# Substitutions in a minibinder against an octopus UspA domain protein

The target is a UspA domain-containing protein from Octopus, and the sequence used may cover just one domain of it. Its binding site consists of an exposed strand edge flanked by helices and loops.

Target: MAMTGEKRNVILAMDGSEHSNFALEFYKRNIYHPRDKVIAVHVPEYHKLQNSPSVITADADNLSEVFKEESGRIQKNVDTIKKRLDDAGLPDAEVKIIAGKPGEAIVHASQEEQAHLIVTGTRGLGTIRRTLVGSVSDYVLHHANVPVLICRHKSH

Starting minibinder, 76 residues: RSYEYVRTKGNRSLRAEWSADDPRLRVTGRRRDSGTDREIEISLIIDEDLLKALSDDRLEALVSAFLDFLEEFFNQ

The binder's fourth strand (E39 to I45) pairs with the target's V95 to A99, while its second helix lies against the target's L63 to Q75. All structures and binding effects here are computed, not measured. Each design modifies the incumbent, the best sequence so far, which stays in place unless a design improves on it.

## R26K+E41H+I45T

It seems from the prediction that R26K+E41H+I45T is strongly unfavorable to binding. On the binder's strands, K26 keeps a salt bridge to the target's E112 but leaves H108, and H41 trades a salt bridge to the target's K96 for a hydrogen bond. The smaller, polar T45 no longer packs against the target's I98. Backbone pairing survives, so side-chain losses are the likely cost.

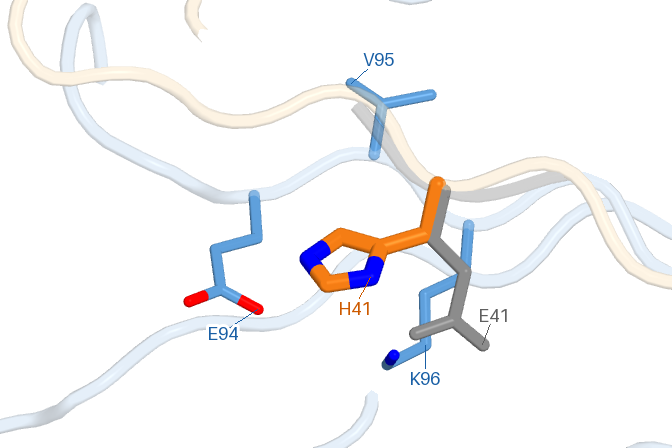
E41H beside the target's E94, V95 and K96, with the old side chain gray, the new one orange and target residues blue. In every panel, a dashed line is a polar contact in that particular model; the discussion ignores those that don't recur across predictions.

## E4D+R26V+A61R

With E4D+R26V+A61R, predicted binding improves, and this design becomes the incumbent. V26 rests against the target's H108 without arginine's hydrogen bond or its salt bridge to E112. Loop residue D4 makes no lasting contact, and helical R61 only grazes the target's L63. Elsewhere, binder I45 gains the target's A105, and binder D49 pairs with its K101. Valine's preference for strands may help, but no substitution is isolated.

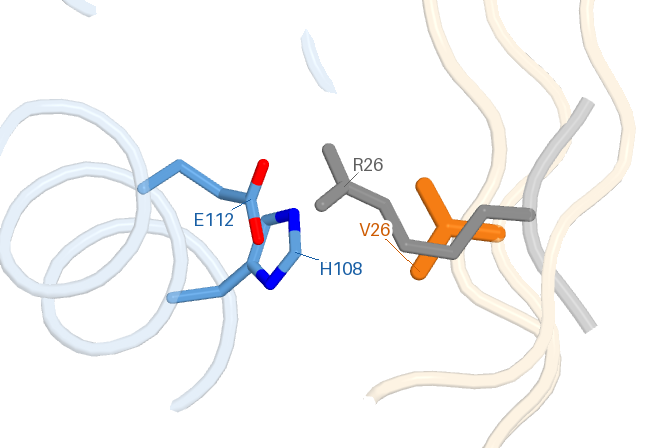
R26V near the target's H108 and E112.

## R30L+D37A+R38Y

In the R30L+D37A+R38Y variant, the predicted interaction is greatly weakened, with no reliable pose. The incumbent's loop residue R38 lies against the target's K82, L85 and P91, forms a salt bridge with D86 and hydrogen-bonds to the backbone of L90, P91 and A93. Neutral tyrosine cannot reproduce that network. Binder R30 and D37 have lighter contacts, with the target's E94 and D92, making R38 the main suspect.

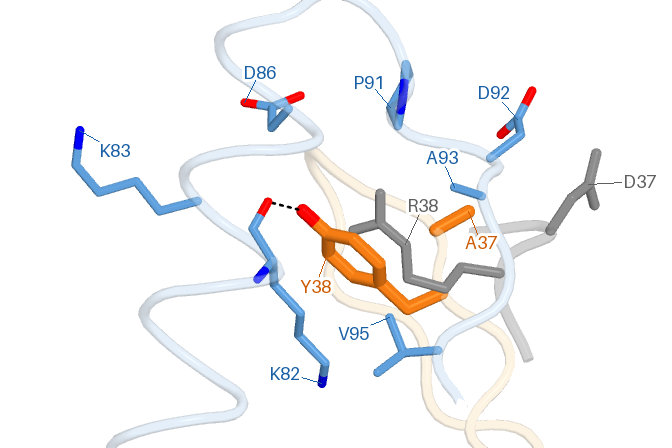
R38Y and D37A among target residues including K82, D86, P91 and D92.

## R38Q+L50F+F66M

The modelled grip of R38Q+L50F+F66M loosens sharply. Shorter and uncharged, Q38 contacts only the target's D92, and the salt bridge to D86 disappears. In the binder's helices, F50 moves from the target's P53 and I56 to Q50, while M66 still meets F67. The lost arginine network is a plausible cause.

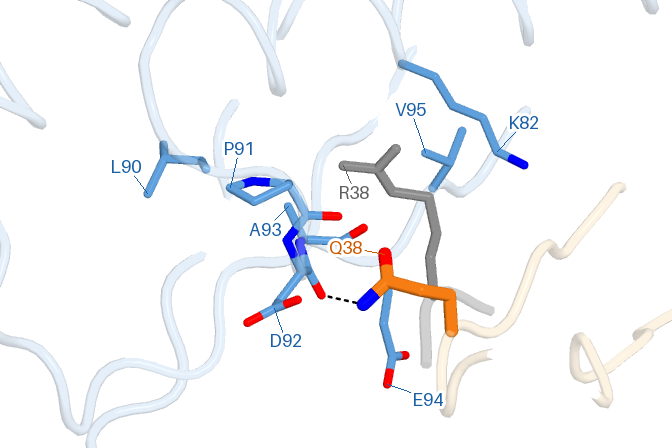
R38Q near the target's K82 and L90 to V95.

## V26L+S43W+L62I

V26L+S43W+L62I appears strongly unfavorable to predicted binding. W43 preserves strand pairing and spreads across the target's K96, I98, H108, A109 and E112. However, L26 nearly leaves the target's H108, I62 loses its F67, and the binder's salt bridge to K101 from D49 breaks. The bulky indole may displace neighboring contacts.

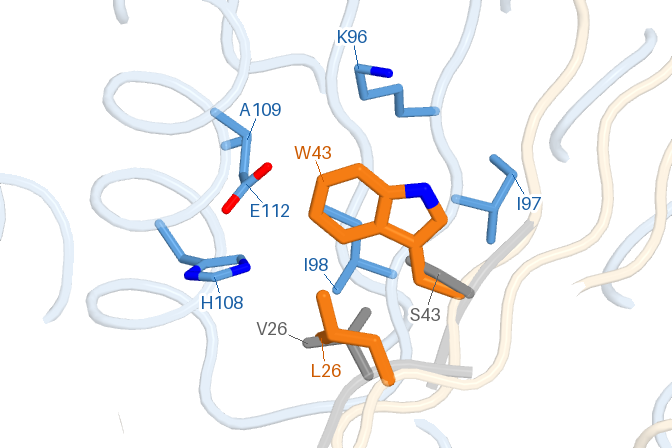
S43W and V26L with target residues including K96, I98, H108 and E112.

## E41D+S43T+F69L

With E41D+S43T+F69L, computed binding weakens. D41 retains the salt bridge to the target's K96 but sits near the like-charged E94, and T43 adds contact with the target's I98. Helical L69 still meets the target's F67, S71 and I74, though binder A65 loses L63. Repulsion or a smaller side chain at 69 could be responsible.

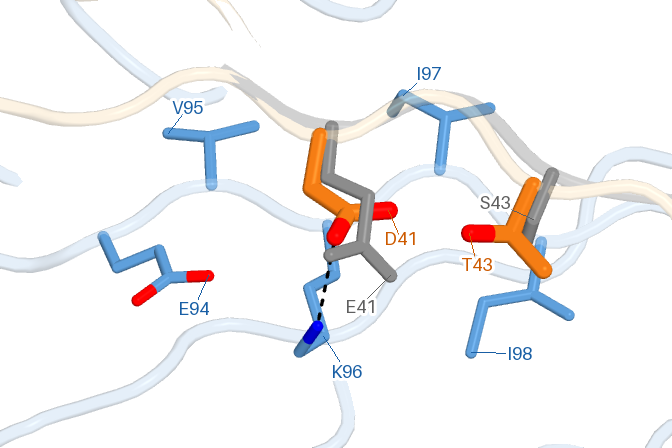
E41D and S43T along the target's E94 to I98.

## R38K+E39D+F73L

The predicted interaction is much weaker in R38K+E39D+F73L, whose placement is uncertain. Lysine keeps the charge at 38 but lacks the branched guanidinium group that offers several hydrogen bonds at once. The other substitutions shrink side chains that touched the target's E94 (from 39) and I74 and Q75 (from 73). Charge alone may be insufficient at 38.

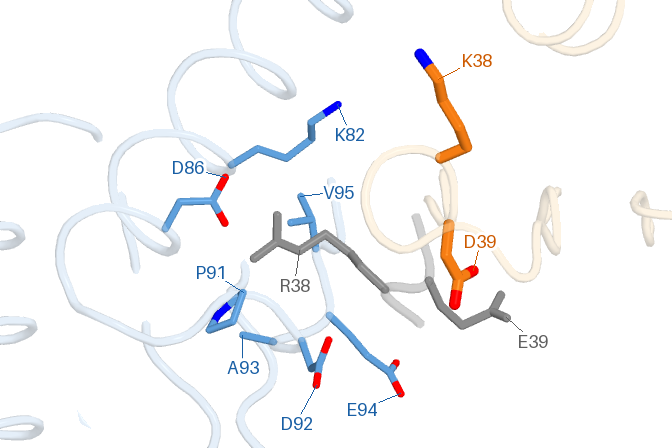
R38K and E39D, overlaid on the earlier design's pose, near the target's D86, D92 and E94.

## E39A+S43Q+A53F

The predicted grip of E39A+S43Q+A53F neither tightens nor loosens appreciably, so the incumbent stays. A39 keeps its backbone hydrogen bond to the target's V95, suggesting that the glutamate is dispensable. Q43 adds packing with the target's I98 and a hydrogen bond to E112, while helical F53 finds no stable partner. The additions bring no net benefit.

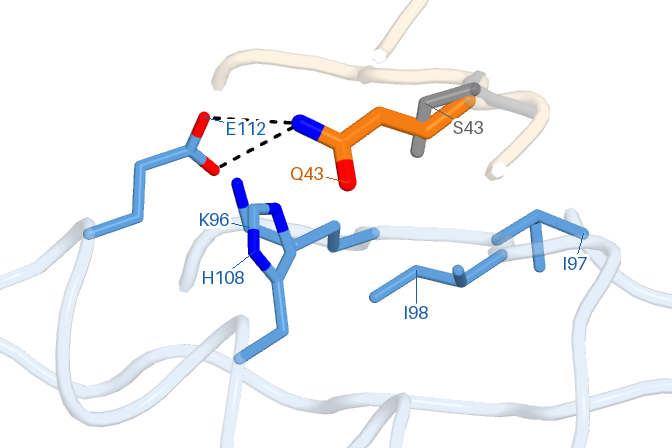
S43Q beside target residues including I98, H108 and E112.

## I40E+E41D+I42S

The model finds I40E+E41D+I42S highly unfavorable to binding and cannot place it with confidence. The incumbent's I40 nestles against the target's V78, K82 and V95, and I42 against its I97. Charged and polar replacements probably suit this largely hydrophobic groove poorly, while D41 shortens the side chain facing the target's K96.

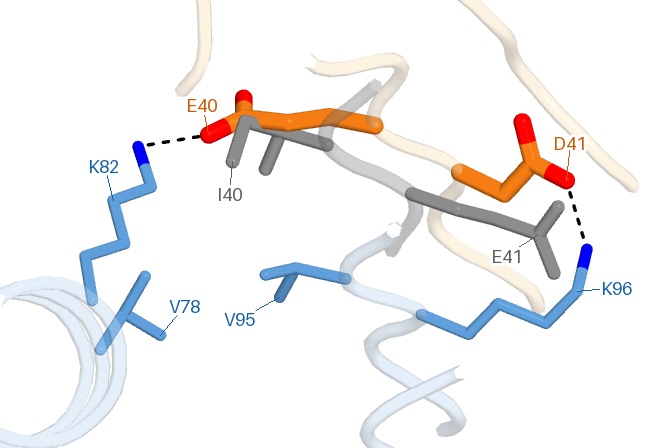
E41D and I40E near the target's V78, K82, V95 and K96.

## R38Y+L44F+D47Q

With R38Y+L44F+D47Q, predicted binding falls steeply, and no dependable pose emerges. Tyrosine again replaces the arginine that bridged to the target's D86. F44 adds bulk where leucine met the target's A99, and Q47 removes a loop charge paired with its K101. Any of these could contribute.

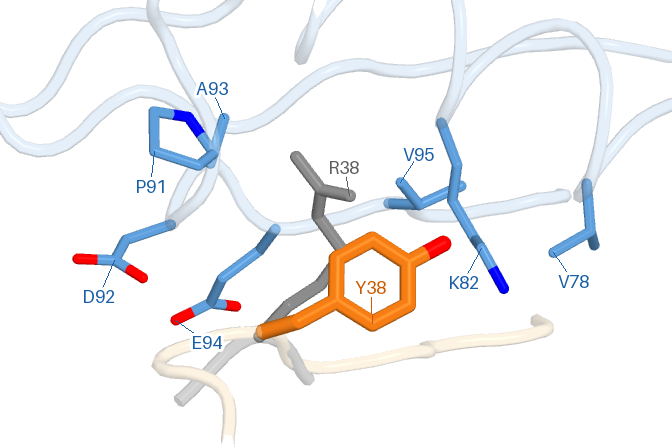
R38Y, superposed on the earlier design's pose, near the target's K82, P91 and D92.

## R24A+L62Q+F69M

In R24A+L62Q+F69M, the modelled interaction is weakened. A24 removes a loop arginine that only brushed the target, and M69 keeps phenylalanine's partners. Polar Q62 merely skims the target's L63 and F67, where leucine packed. Poorer hydrophobic coverage by the second helix is a reasonable explanation.

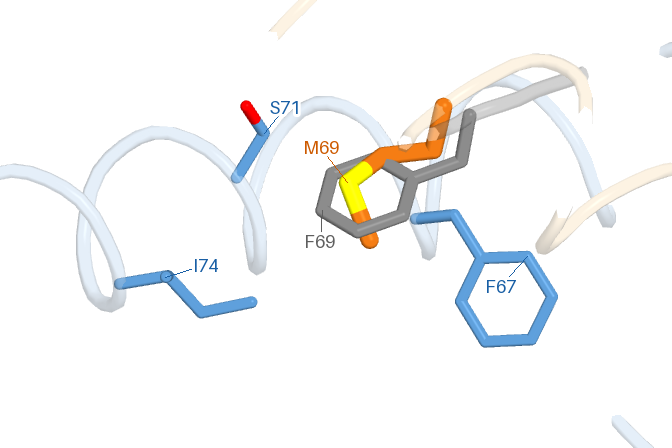
F69M against the target's F67, S71 and I74.

## R24F+L50A+F69L

The computed grip of R24F+L50A+F69L loosens. F24 makes no persistent contact, A50 gives up the target's P53 and I56, and L69 loses its I74. Binder D49 also parts from the target's K101. Both smaller side chains probably leave nonpolar surface less well covered.

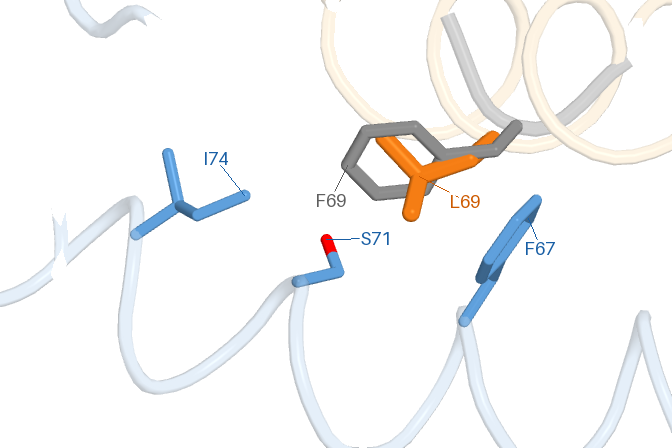
F69L beside the target's F67, S71 and I74.

## D33W+I45K+R58L

D33W+I45K+R58L seems very unfavorable to predicted binding, leaving the complex without a trustworthy pose. K45 introduces charge where isoleucine packed against the target's I98, A105 and H108, a likely mismatch. W33 also forfeits a loop salt bridge to the target's K82, and L58 cannot make arginine's hydrogen bond to the target's T57 backbone.

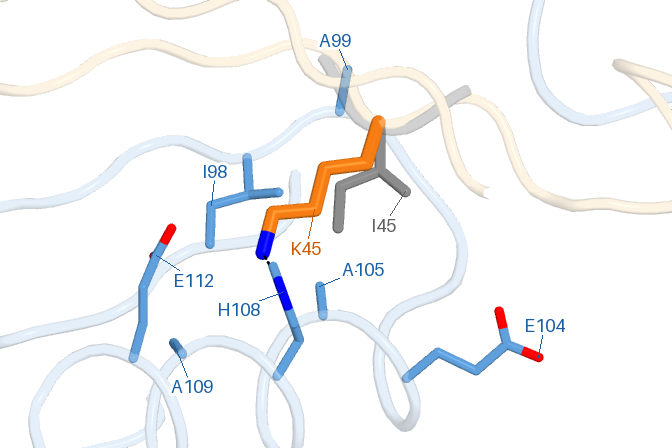
I45K among target residues including I98, A105 and H108.

## R38H+D49E+L50I

With R38H+D49E+L50I, modelled binding weakens greatly. H38 retains much of arginine's packing, but its salt bridge to the target's D86 becomes a hydrogen bond, and the bond to the L90 backbone goes. In the first helix, E49 loses the salt bridge to the target's K101, and I50 leaves its P53 and I56. The cost may be shared between both ends of the strand.

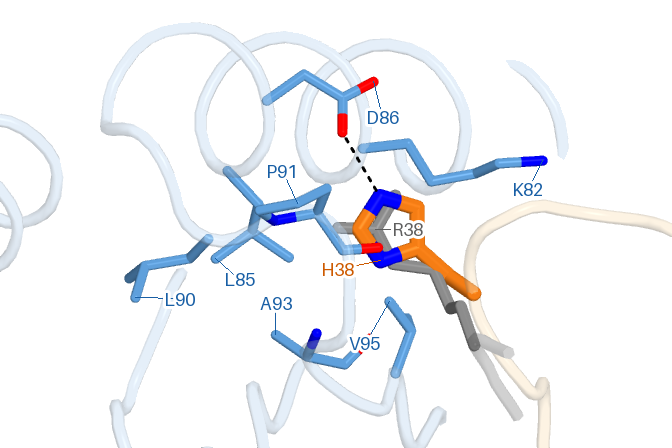
R38H with target residues including L85, D86, L90 and P91.

## R12Y+R58Q+F66Y

In R12Y+R58Q+F66Y, the predicted interaction is strengthened, and this design becomes the incumbent. Strand residue Y12 has no regular target contact, Q58 gives up the hydrogen bond to the target's T57, and Y66 keeps aromatic packing with its F67. Binder I42 gains the target's I74, but the contacts do not clearly explain the improvement.

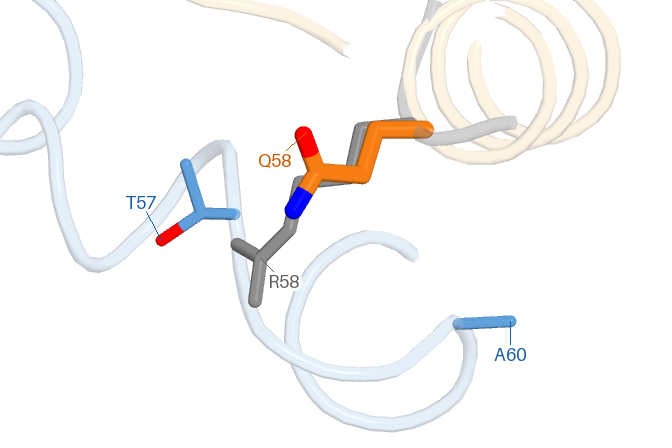
R58Q near the target's T57 and A60.

## T36E+S43T+L54N

The expected grip of T36E+S43T+L54N loosens. Loop residue E36 makes no stable contact, and T43 again reaches the target's I98. Polar N54 largely abandons the target's I56, while binder R30 loses its salt bridge to E94 and binder R38 loses L85. These losses may outweigh the added packing.

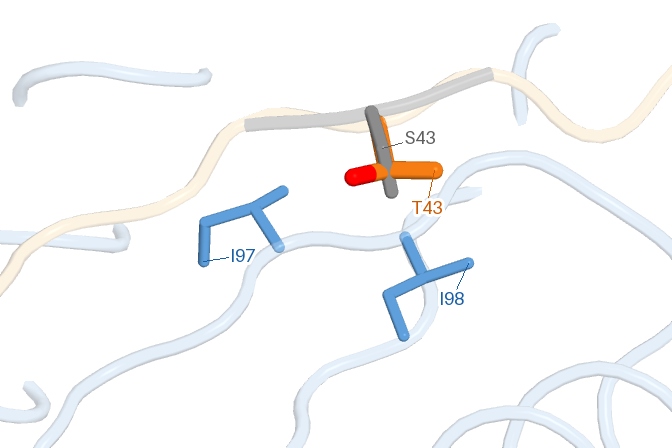
S43T beside the target's I97 and I98.

## V26I+R30K+D47L

V26I+R30K+D47L looks unfavorable to predicted binding. I26 makes fuller contact with the target's H108, but K30 loses the salt bridge to its E94. L47 touches the target's K101 without pairing with its charge. Although repulsion from the target's E104 also goes, the lost salt bridges probably matter more.

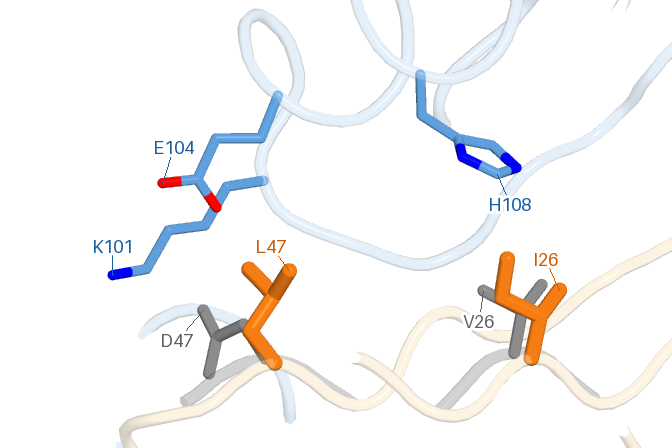
D47L and V26I near the target's K101, E104 and H108.

## E4D+R12Y+R26V+R58Q+A61R+F66Y

The best design overall carries these substitutions. It is predicted to bind far better than the starting design, with a confidently modelled interface.

Final sequence: RSYDYVRTKGNYSLRAEWSADDPRLVVTGRRRDSGTDREIEISLIIDEDLLKALSDDQLERLVSAYLDFLEEFFNQ

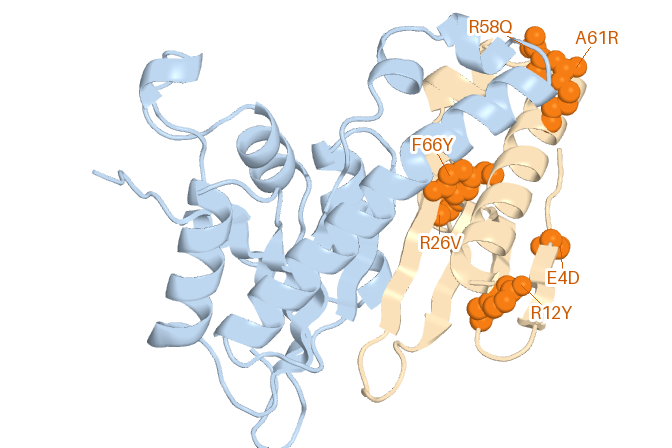
The final complex, with the target pale blue, the binder pale orange and side chains that differ from the start as orange spheres.

## What this target asks of a binder

The predictions favor a binder strand paired with the target's V95, I97 and A99, preceded by arginine at binder position 38 to engage the target's D86 and nearby loop backbone. Every design replacing that arginine fares much worse, though always with other substitutions present. Along the strand, they favor hydrophobic side chains at 40, 42 and 45, and glutamate at 41 facing the target's K96.

Beyond the strand, they favor aspartates at binder positions 47 and 49 for the target's K101, and leucines at 50 and 54 for its I56. The target's L63, F67 and I74 appear best covered by leucine at 62 and aromatic rings at 66, 69 and 73.

Binder position 39 tolerates alanine and 43 tolerates glutamine, at least together, and arginine is not needed at 26 or 58. The predictions argue against polar or charged groups at the hydrophobic positions, smaller side chains at 69, and added bulk at 43 simply to gain contacts.